Engineer: The target is a DUF721 domain-containing protein from Flavobacteriia: MSEWDERKRSGNAQPMKELVDKLMSAYQLQGKMTEMEVLSKWEEMMGKAVATRTTHLQIRMGVLILRLNSSVMRDELAHGKQIIIERVNQTAGKQIIHDVWFE

The starting antibody Fv, with each chain numbered sequentially, is: VH: EVQLVQSGAEVKKPGASVKVSCKASGYKGGIGFVHWVRQAPGQGLEWIGGISAILDYIKYRQKFQGRVTMTADTSTSTVYMELSSLRSEDTAVYYCARFIGVGGDSSYTSAFGVWGQGTLVTVSS VL: DVQVTQSPSSLSASVGDRVTITCRSSQSLLSSNGKNKLSWYLHKPGKAPQLLIYEASNRASGVPDRFSGSGSGTDFTLTISSLQPEDFATYYCMQSLQSPYTFGQGTKVEIK

In silico complex, binder last:
């Protein structure tokens, strides 16, 4: 349905669209809060040595973006990428990432 | 790249144990995620298990569960695989191996690109 | 466990021949990130295995162009377009989608 047709056919079409938009925004915010809560447990998931050397940690489009200031640690974590994915998703209680990107 | 250097050949009697070492060296250093693969005479390749010290992760193939122990010594960049209660069918060449790194955009894969030279373990009475 | 089966178990070929080896998996090897977790190795007596192909179709560094891999899901192929004297060896596929990682039984390529 076009935006114009919805307003024409229903006197309340604009309020209904605004409600749907607000619900979608709240749902997206809940998803971001879930990701932030999970990432706040990074040290618990990966240990102090990894957490201390982590300089950037973010989830974007189902991908964990990870930067480390140790090339040896980055190399080893990259080889164990699937283990990282499993730990993050287990901590979240659902699948929130499907890949890891090492900056 | 990392190089993997293994300990020398071993001859053992049935019922004994063997401990094979795998030392990692290279321009970046570190142990890495080390896996063990063996080949018995006339047989194919068989994955035994893998260990990562940084990830605090060890996985054994079920067939070897209870007989194999993998450990790591980060101070010497060395991984060990110990196989106990040896049998004649454990006669094999034992390899350590690591997954390949595929370049600068952090694209790593689960394929063994770096291998040790192999360690022959002979179990005979 | 995921099983992979190679065909043929052995073959005889001459230098210059095109050689095709197949690997069939008991389940799809396509991972959630869109990569097929299937690799190919060359193994000669007295030497460590050598990685040829990873993720079904990518040549490892230093592997000649005559080696190519193809396939997706459950069916995969290693092709040697023009067999060279150094290519007489045993070839293995391996799945690495999930542990335990498993190898095919091997394909021995012998000189005719």
């Amino acid at each position: 349905m076009s935006e114009w047709d919805e307003r024409k056919r229903s006197g309340n079409a604009q309020p209904m669209k605004e409600l749907v938009d607000k619900l979608m925004s709240a749902y997206q915010l809940q998803g971001k809060m879930t990701e932030m809560e999970v990432l706040s447990k990074w040290e618990e998931m990966m240990g102090k040595a990894v957490a201390t050397r982590t300089t950037h940690l973010q989830i974007r489009m189902g991908v964990l973006i990870l930067r480390l200031n140790s090339s040896v640690m980055r190399d080893e974590l990259a080889h164990g990428k699937q283990i990282i994915i499993e730990r993050v998703n287990q901590t979240a209680g659902k699948q929130i990432i499907h890949d890891v990107w090492f900056e | 790249e990392v190089q993997l250097v293994q300990s020398g050949a071993e001859v053992k009697k049935p019922g004994a144990s063997v401990k094979v070492s795998c030392k990692a060296s290279g321009y970046k250093g570190g142990i890495g995620f080390v896996h063990w693969v063996r080949q018995a005479p006339g047989q194919g390749l068989e994955w035994i298990g893998g260990i990562s010290a940084i990830l605090d992760y060890i996985k054994y193939r079920q067939k070897f569960q209870g007989r194999v122990t993998m450990t790591a010594d980060t101070s010497t960049s060395t991984v060990y695989m110990e196989l106990s209660s040896l049998r004649s069918e454990d006669t094999a060449v034992y390899y350590c191996a690591r997954f390949i790194g595929v370049g600068g955009d952090s694209s790593y894969t689960s394929a063994f690109g770096v291998w040790g030279q192999g360690t022959l373990v002979t179990v005979s009475s | 466990d995921v099983q992979v089966t190679q065909s043929p178990s052995s073959l005889s070929a001459s230098v210059g021949d095109r050689v095709t080896i197949t690997c069939r998996s008991s389940q799809s090897l396509l991972s959630s990130n869109g990569k097929n977790k299937l690799s190919w190795y060359l193994h000669k007596p007295g030497k460590a295995p050598q990685l040829l192909i990873y993720e079904a179709s990518n040549r490892a560094s230093g592997v000649p162009d005559r080696f190519s891999g193809s396939g997706s899901g459950t069916d995969f192929t290693l092709t040697i377009s023009s067999l060279q004297p150094e290519d007489f060896a045993t070839y293995y596929c391996m799945q690495s989608l999930q542990s335990p990682y498993t190898f095919g039984q091997g394909t021995k390529v012998e000189i005719k």

Analyst: All structures and binding effects here are computed predictions, not laboratory measurements.

Engineer: In which direction does the first round, heavy S52→N/L55→I/D56→K, push predicted binding?

Analyst: Downward. Neither the start nor this variant has a reliable pose, so contacts cannot explain why. The start remains the running best.

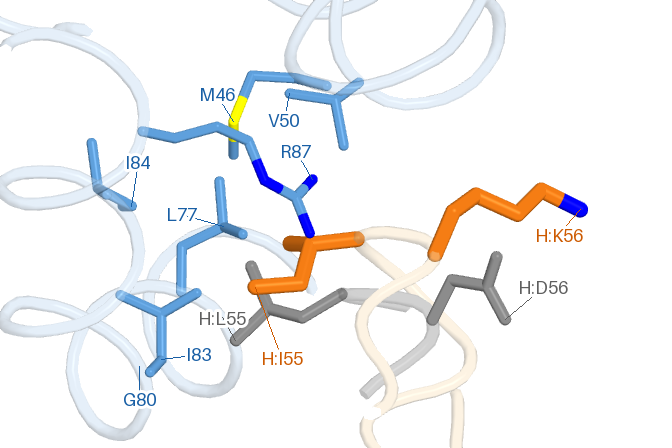
Heavy L55→I/D56→K near target L77, I83 and R87, with old side chains gray, new ones orange and target residues blue. Dashes in these pictures mark polar contacts in a single prediction; the text goes by what most predictions agree on, which may be fewer bonds.

Engineer: Does heavy S106→Q, in CDR-H3, strengthen the binder's modelled hold on the target?

Analyst: Yes, and it becomes the running best. A credible pose emerges, with heavy Q106 lying against target W101 and F102 and hydrogen-bonding to the F102 backbone. Glutamine probably reaches a strand that serine is too short to engage.

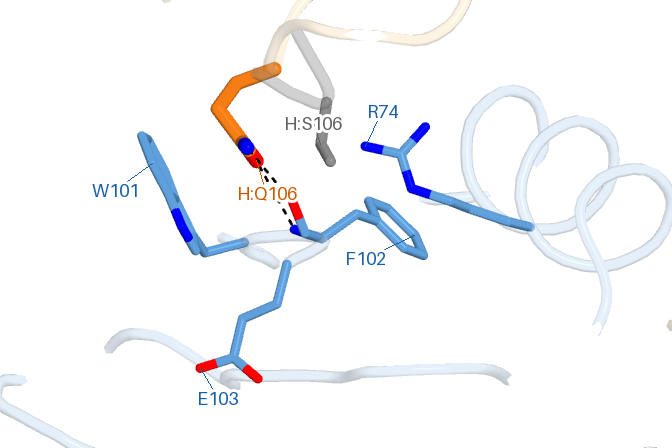
Heavy S106→Q with target R74, W101 and F102.

Engineer: Heavy I54, in CDR-H2, rests on target M73 and E76. Would I54→L strengthen the predicted grip?

Analyst: No, it stays roughly where it was, and the change is dropped. Leucine adds target V50 and L77 to those contacts, but heavy F33 leaves target I83, perhaps cancelling the gain.

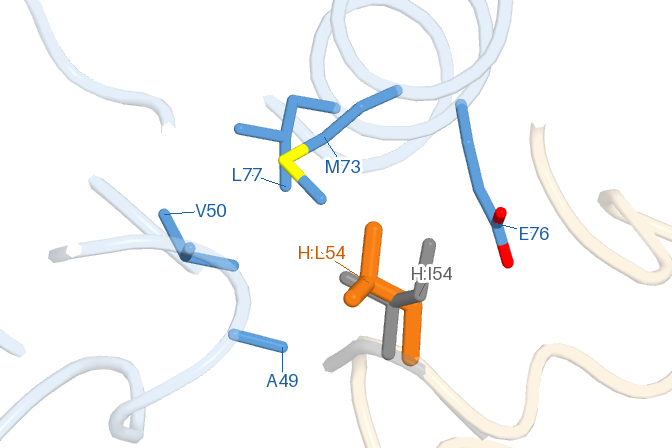
Heavy I54→L with target V50, M73, E76 and L77.

Engineer: What is the expected affinity change for heavy F33→P/I54→L, which also replaces the CDR-H1 ring touching target I83?

Analyst: A decrease, with no dependable pose. Since the leucine alone is neutral, proline is the likelier cause, possibly by removing the aromatic ring or constraining the backbone.

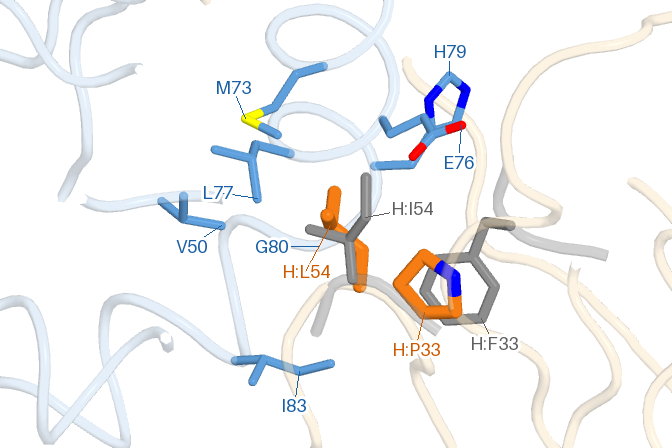
Heavy F33→P/I54→L with target M73, H79 and I83.

Engineer: Heavy S52 hydrogen-bonds to target E76, and heavy Y108 lies against target A78, H79 and K81. Is S52→Y/Y108→L predicted to strengthen or weaken binding?

Analyst: Predicted to weaken it greatly, and the pose becomes uncertain. Tyrosine may crowd the helix, or leucine may replace the ring poorly; this round cannot separate them.

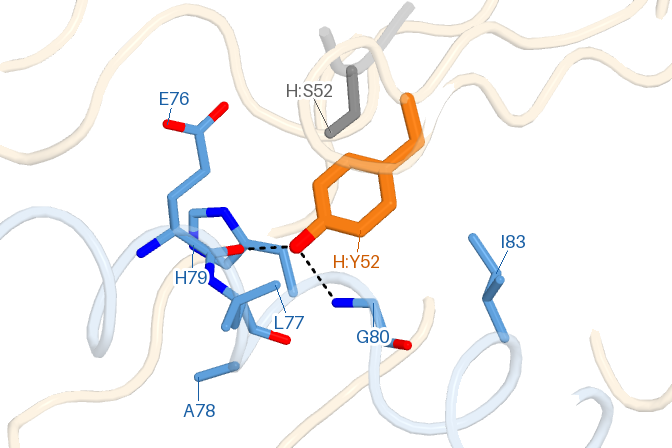
Heavy S52→Y with target E76, G80 and I83.

Engineer: Heavy G30 grazes target V72, while heavy I31 and T109 make no lasting contact. Would G30→T/I31→S/T109→S help or hurt the modelled interaction?

Analyst: Help, and all three join the running best. In CDR-H1, T30 sits on target V72 and hydrogen-bonds to target E76, which heavy S31 brushes. Heavy S109 stays clear. Heavy R98 gains a salt bridge to target D75 and a hydrogen bond to target H79, which heavy F33 now touches too, though heavy Y108 leaves target K81. Threonine's new bond plausibly contributes, but no change is isolated.

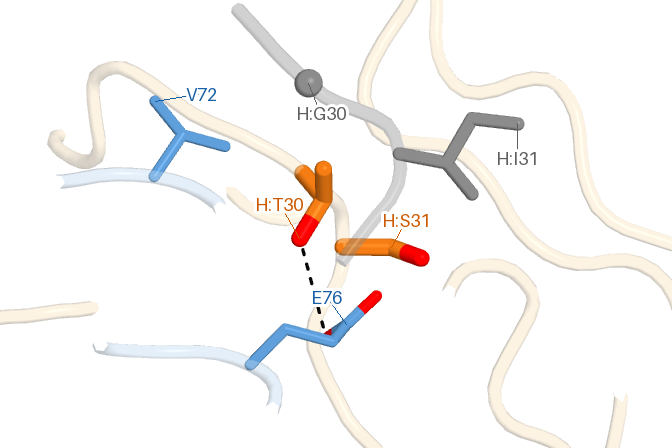
Heavy G30→T/I31→S with target V72 and E76.

Engineer: Heavy G29 and F99 skim target V72 and H79, respectively, and heavy Q106 engages target K81, W101 and F102. In which direction does G29→A/F99→V/Q106→S push predicted binding?

Analyst: Sharply downward, leaving no trustworthy pose. Undoing the helpful glutamine is a likely cause, though the other changes may contribute.

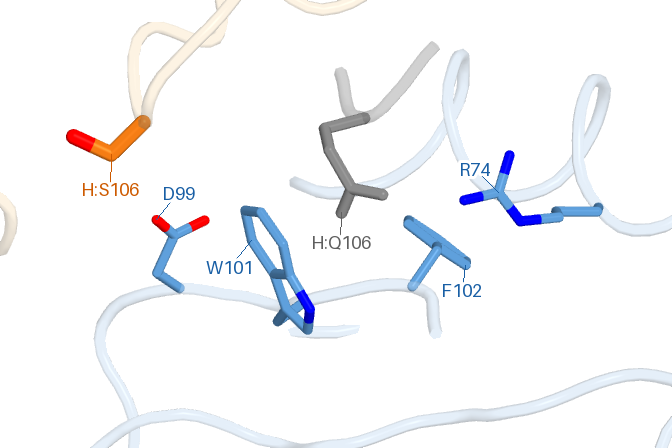
Heavy Q106→S, overlaid on the earlier pose, with target W101 and F102.

Engineer: Heavy I54 touches target M73 and E76. Heavy L55 meets target L77 and G80, its backbone bonding to target R87. Does I54→N/L55→H strengthen the computed hold?

Analyst: No, predicted binding gets much weaker, and the pose is unresolved. Polar side chains probably suit this largely hydrophobic patch poorly.

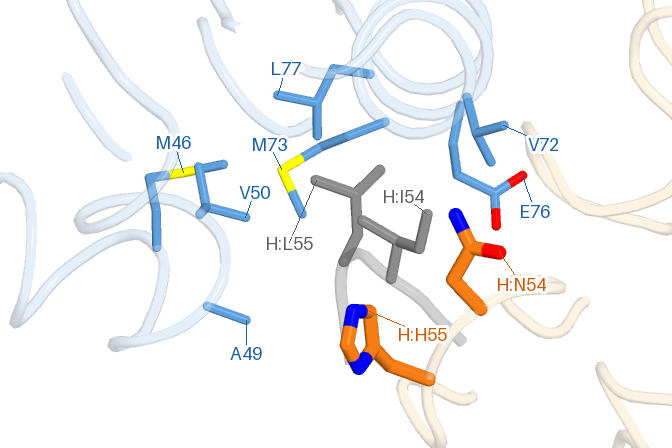
Heavy I54→N/L55→H, overlaid on the earlier pose, with target M46, V50, M73 and L77.

Engineer: Heavy F99 only brushes target H79. Would F99→Q strengthen the modelled grip?

Analyst: No, it weakens it. Glutamine lies against target H79 and bonds to its backbone, and the heavy I100 and G101 backbones also bond to that histidine. However, heavy R98 loses its links to target D75 and H79, and heavy Y108 its hydrogen bond to target D75. Those losses may outweigh the gains.

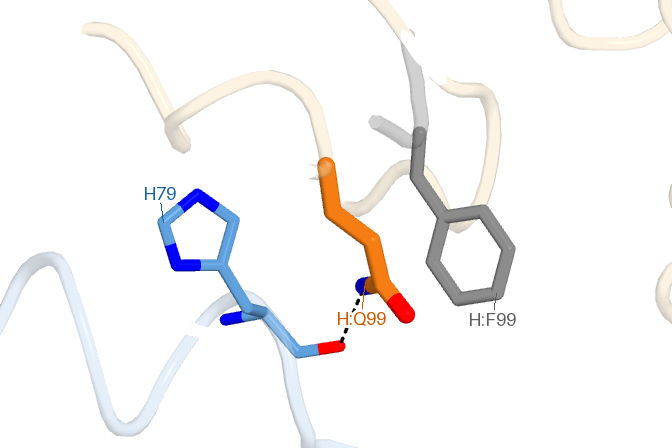
Heavy F99→Q with target H79.

Engineer: Heavy Y57 touches target I83, while heavy Y108 bonds to target D75 and covers A78 and H79. What is the expected affinity change for Y57→D/Y108→G?

Analyst: A decrease. Aspartate still meets target I83, but glycine hardly reaches the old partners. Heavy R98 again loses both links, and heavy I54 leaves target M73. Lost aromatic surface and a charge beside isoleucine could each be responsible.

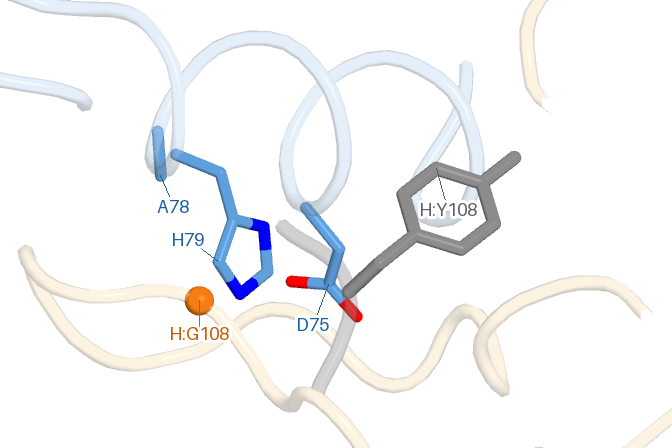
Heavy Y108→G with target D75, A78 and H79, the old binder overlaid on the new pose.

Engineer: Heavy F33 rests on target H79, G80 and I83. Would F33→P/Y108→S, again removing that CDR-H3 tyrosine, help or hurt the predicted interaction?

Analyst: Hurt. Proline keeps those partners, but serine merely grazes target K81. The pose shifts, and salt bridges break from heavy R98 to target D75 and from heavy D105 to target R74. Either ring may help position the loops.

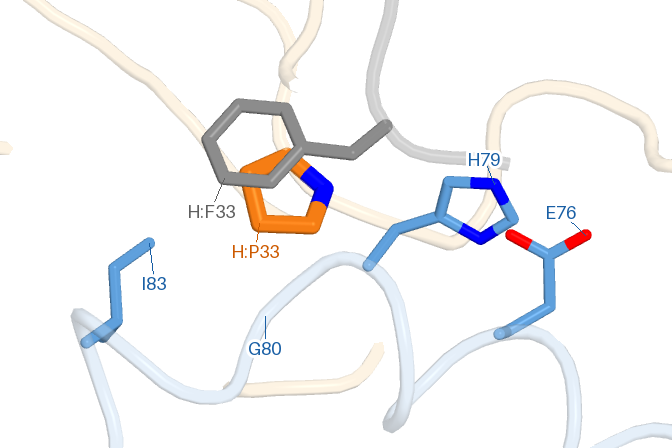
Heavy F33→P with target H79, G80 and I83.

Engineer: Heavy T30 contacts target V72 and E76, heavy Y57 touches target I83, and heavy D105 holds target R74 by salt bridge and backbone bond. Is T30→S/Y57→D/D105→Y predicted to strengthen or weaken binding?

Analyst: Predicted to weaken it. Serine only skims its partners, aspartate stays on target I83, and tyrosine leans on target R74 and F102. Target D75 also loses its bonds to heavy R98 and Y108. Lost polar contacts may explain the drop, with no single change clearly responsible.

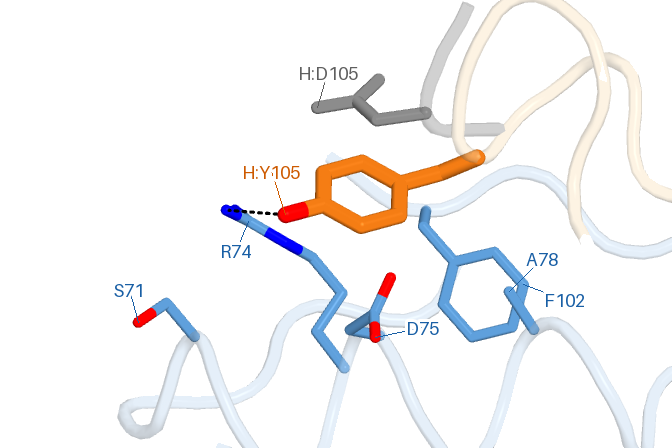
Heavy D105→Y with target R74, D75 and F102.

Engineer: Heavy F33→V/I54→R replaces the ring on target H79, G80 and I83 and the isoleucine on target M73 and E76. Does it strengthen the modelled hold?

Analyst: No, predicted binding gets far weaker, without a convincing pose. Although target E76 is acidic, arginine may fit its hydrophobic neighbours badly, and valine offers less surface than phenylalanine.

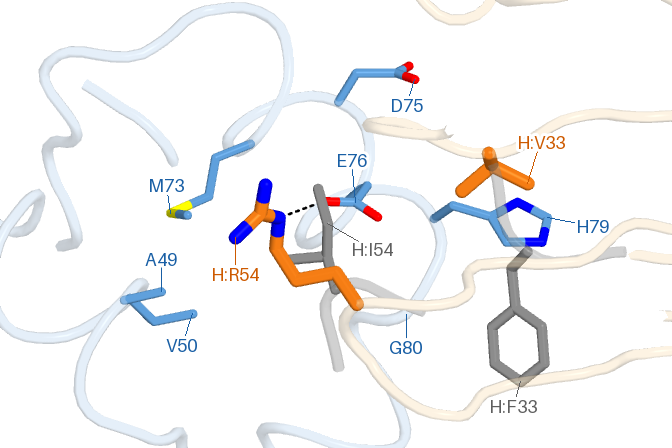
Heavy F33→V/I54→R with target V50, M73, E76 and H79.

Engineer: Heavy K28 grazes target V72, and heavy L55 sits on target L77 and G80. Would K28→G/L55→R strengthen the predicted grip?

Analyst: No, it weakens it severely, and no pose is reliable. Arginine would bring positive charge to a hydrophobic patch near target R87, though glycine might also loosen CDR-H1.

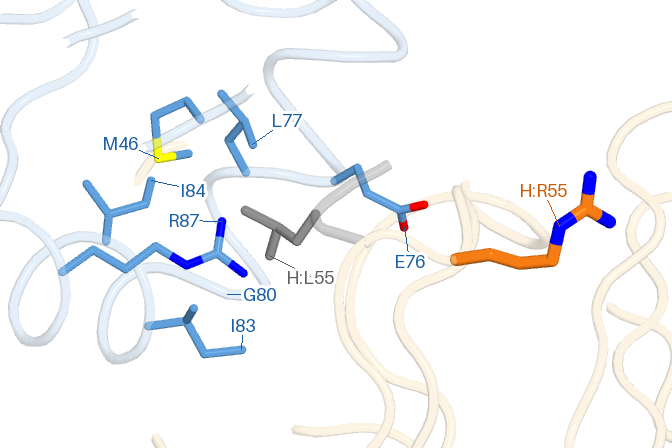
Heavy L55→R, overlaid on the earlier pose, with target L77, I83 and R87.

Engineer: Heavy S31 brushes target E76, and heavy V102 has no steady partner. What is the expected affinity change for S31→G/V102→K?

Analyst: An increase, so both enter the running best. Glycine still brushes target E76, while lysine lightly touches target D75. Heavy Y27 and the heavy T30 backbone gain hydrogen bonds to target E76, which heavy I54 leaves. Heavy R98 loses its bond to target H79, and heavy D105 its salt bridge to target R74. Glycine may let CDR-H1 settle, and lysine may complement the acidic surface, but neither is tested alone.

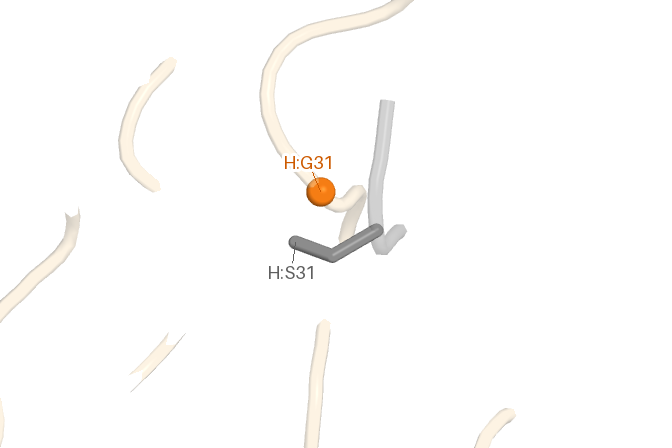
Heavy S31→G, with no target residue near enough to draw.

Engineer: Heavy S52 now lacks a steady contact, and heavy I54 rests on target V50, M73 and L77. Is S52→L/I54→L predicted to strengthen or weaken binding?

Analyst: Predicted to strengthen it, and both are kept. Heavy L54 retains those partners and heavy L52 lightly touches target E76, G80 and I83, while heavy L55 leaves target G80. Heavy L52 may extend the hydrophobic surface, but such faint contacts explain little, and the earlier neutral result for I54→L comes from a different background.

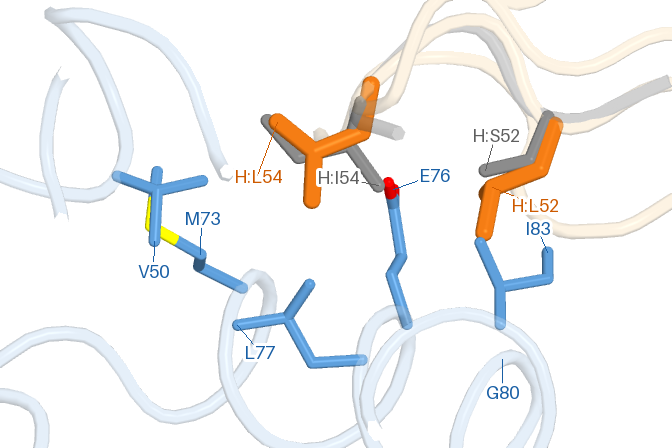
Heavy S52→L/I54→L with target V50, M73, L77 and I83.

Engineer: Which design is best overall?

Analyst: That last one, with a confidently modelled interface and far better predicted binding than the start. It carries heavy G30→T/I31→G/S52→L/I54→L/V102→K/S106→Q/T109→S: VH: EVQLVQSGAEVKKPGASVKVSCKASGYKGTGGFVHWVRQAPGQGLEWIGGILALLDYIKYRQKFQGRVTMTADTSTSTVYMELSSLRSEDTAVYYCARFIGKGGDQSYSSAFGVWGQGTLVTVSS VL: DVQVTQSPSSLSASVGDRVTITCRSSQSLLSSNGKNKLSWYLHKPGKAPQLLIYEASNRASGVPDRFSGSGSGTDFTLTISSLQPEDFATYYCMQSLQSPYTFGQGTKVEIK

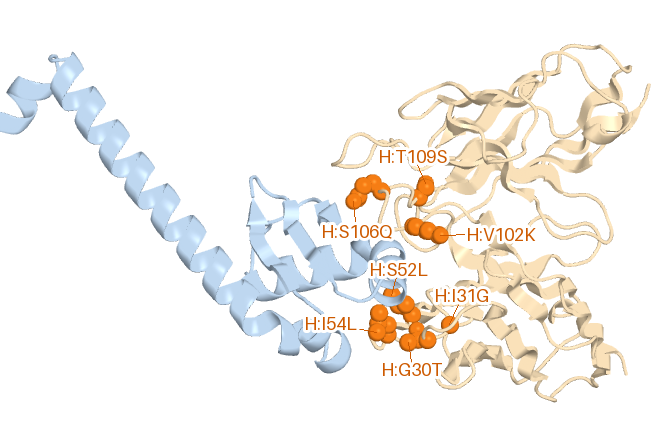
The final complex, with the target pale blue, the binder pale orange and side chains differing from the start as orange spheres.

Engineer: What does this target want from a binder?

Analyst: The predictions favor an interface carried by the heavy chain. Aliphatic side chains at heavy 54 and 55 cover target M46, V50, M73, L77 and I83, with heavy L52 alongside. Aromatics at heavy 33, 57, 99 and 108 line the helical surface from target A78 to I83.

They also favor hydrogen bonds from heavy Y27 and T30 to target E76, and from the CDR-H3 backbone to target D75 and H79, with heavy K102 against that aspartate. Glutamine at heavy 106, reaching target W101 and F102, is the only gain traced to a single change.

They disfavor variants that put polar or charged residues at heavy 54 or 55, remove those aromatics, or shorten heavy Q106 to serine, although most of that evidence comes from combined changes.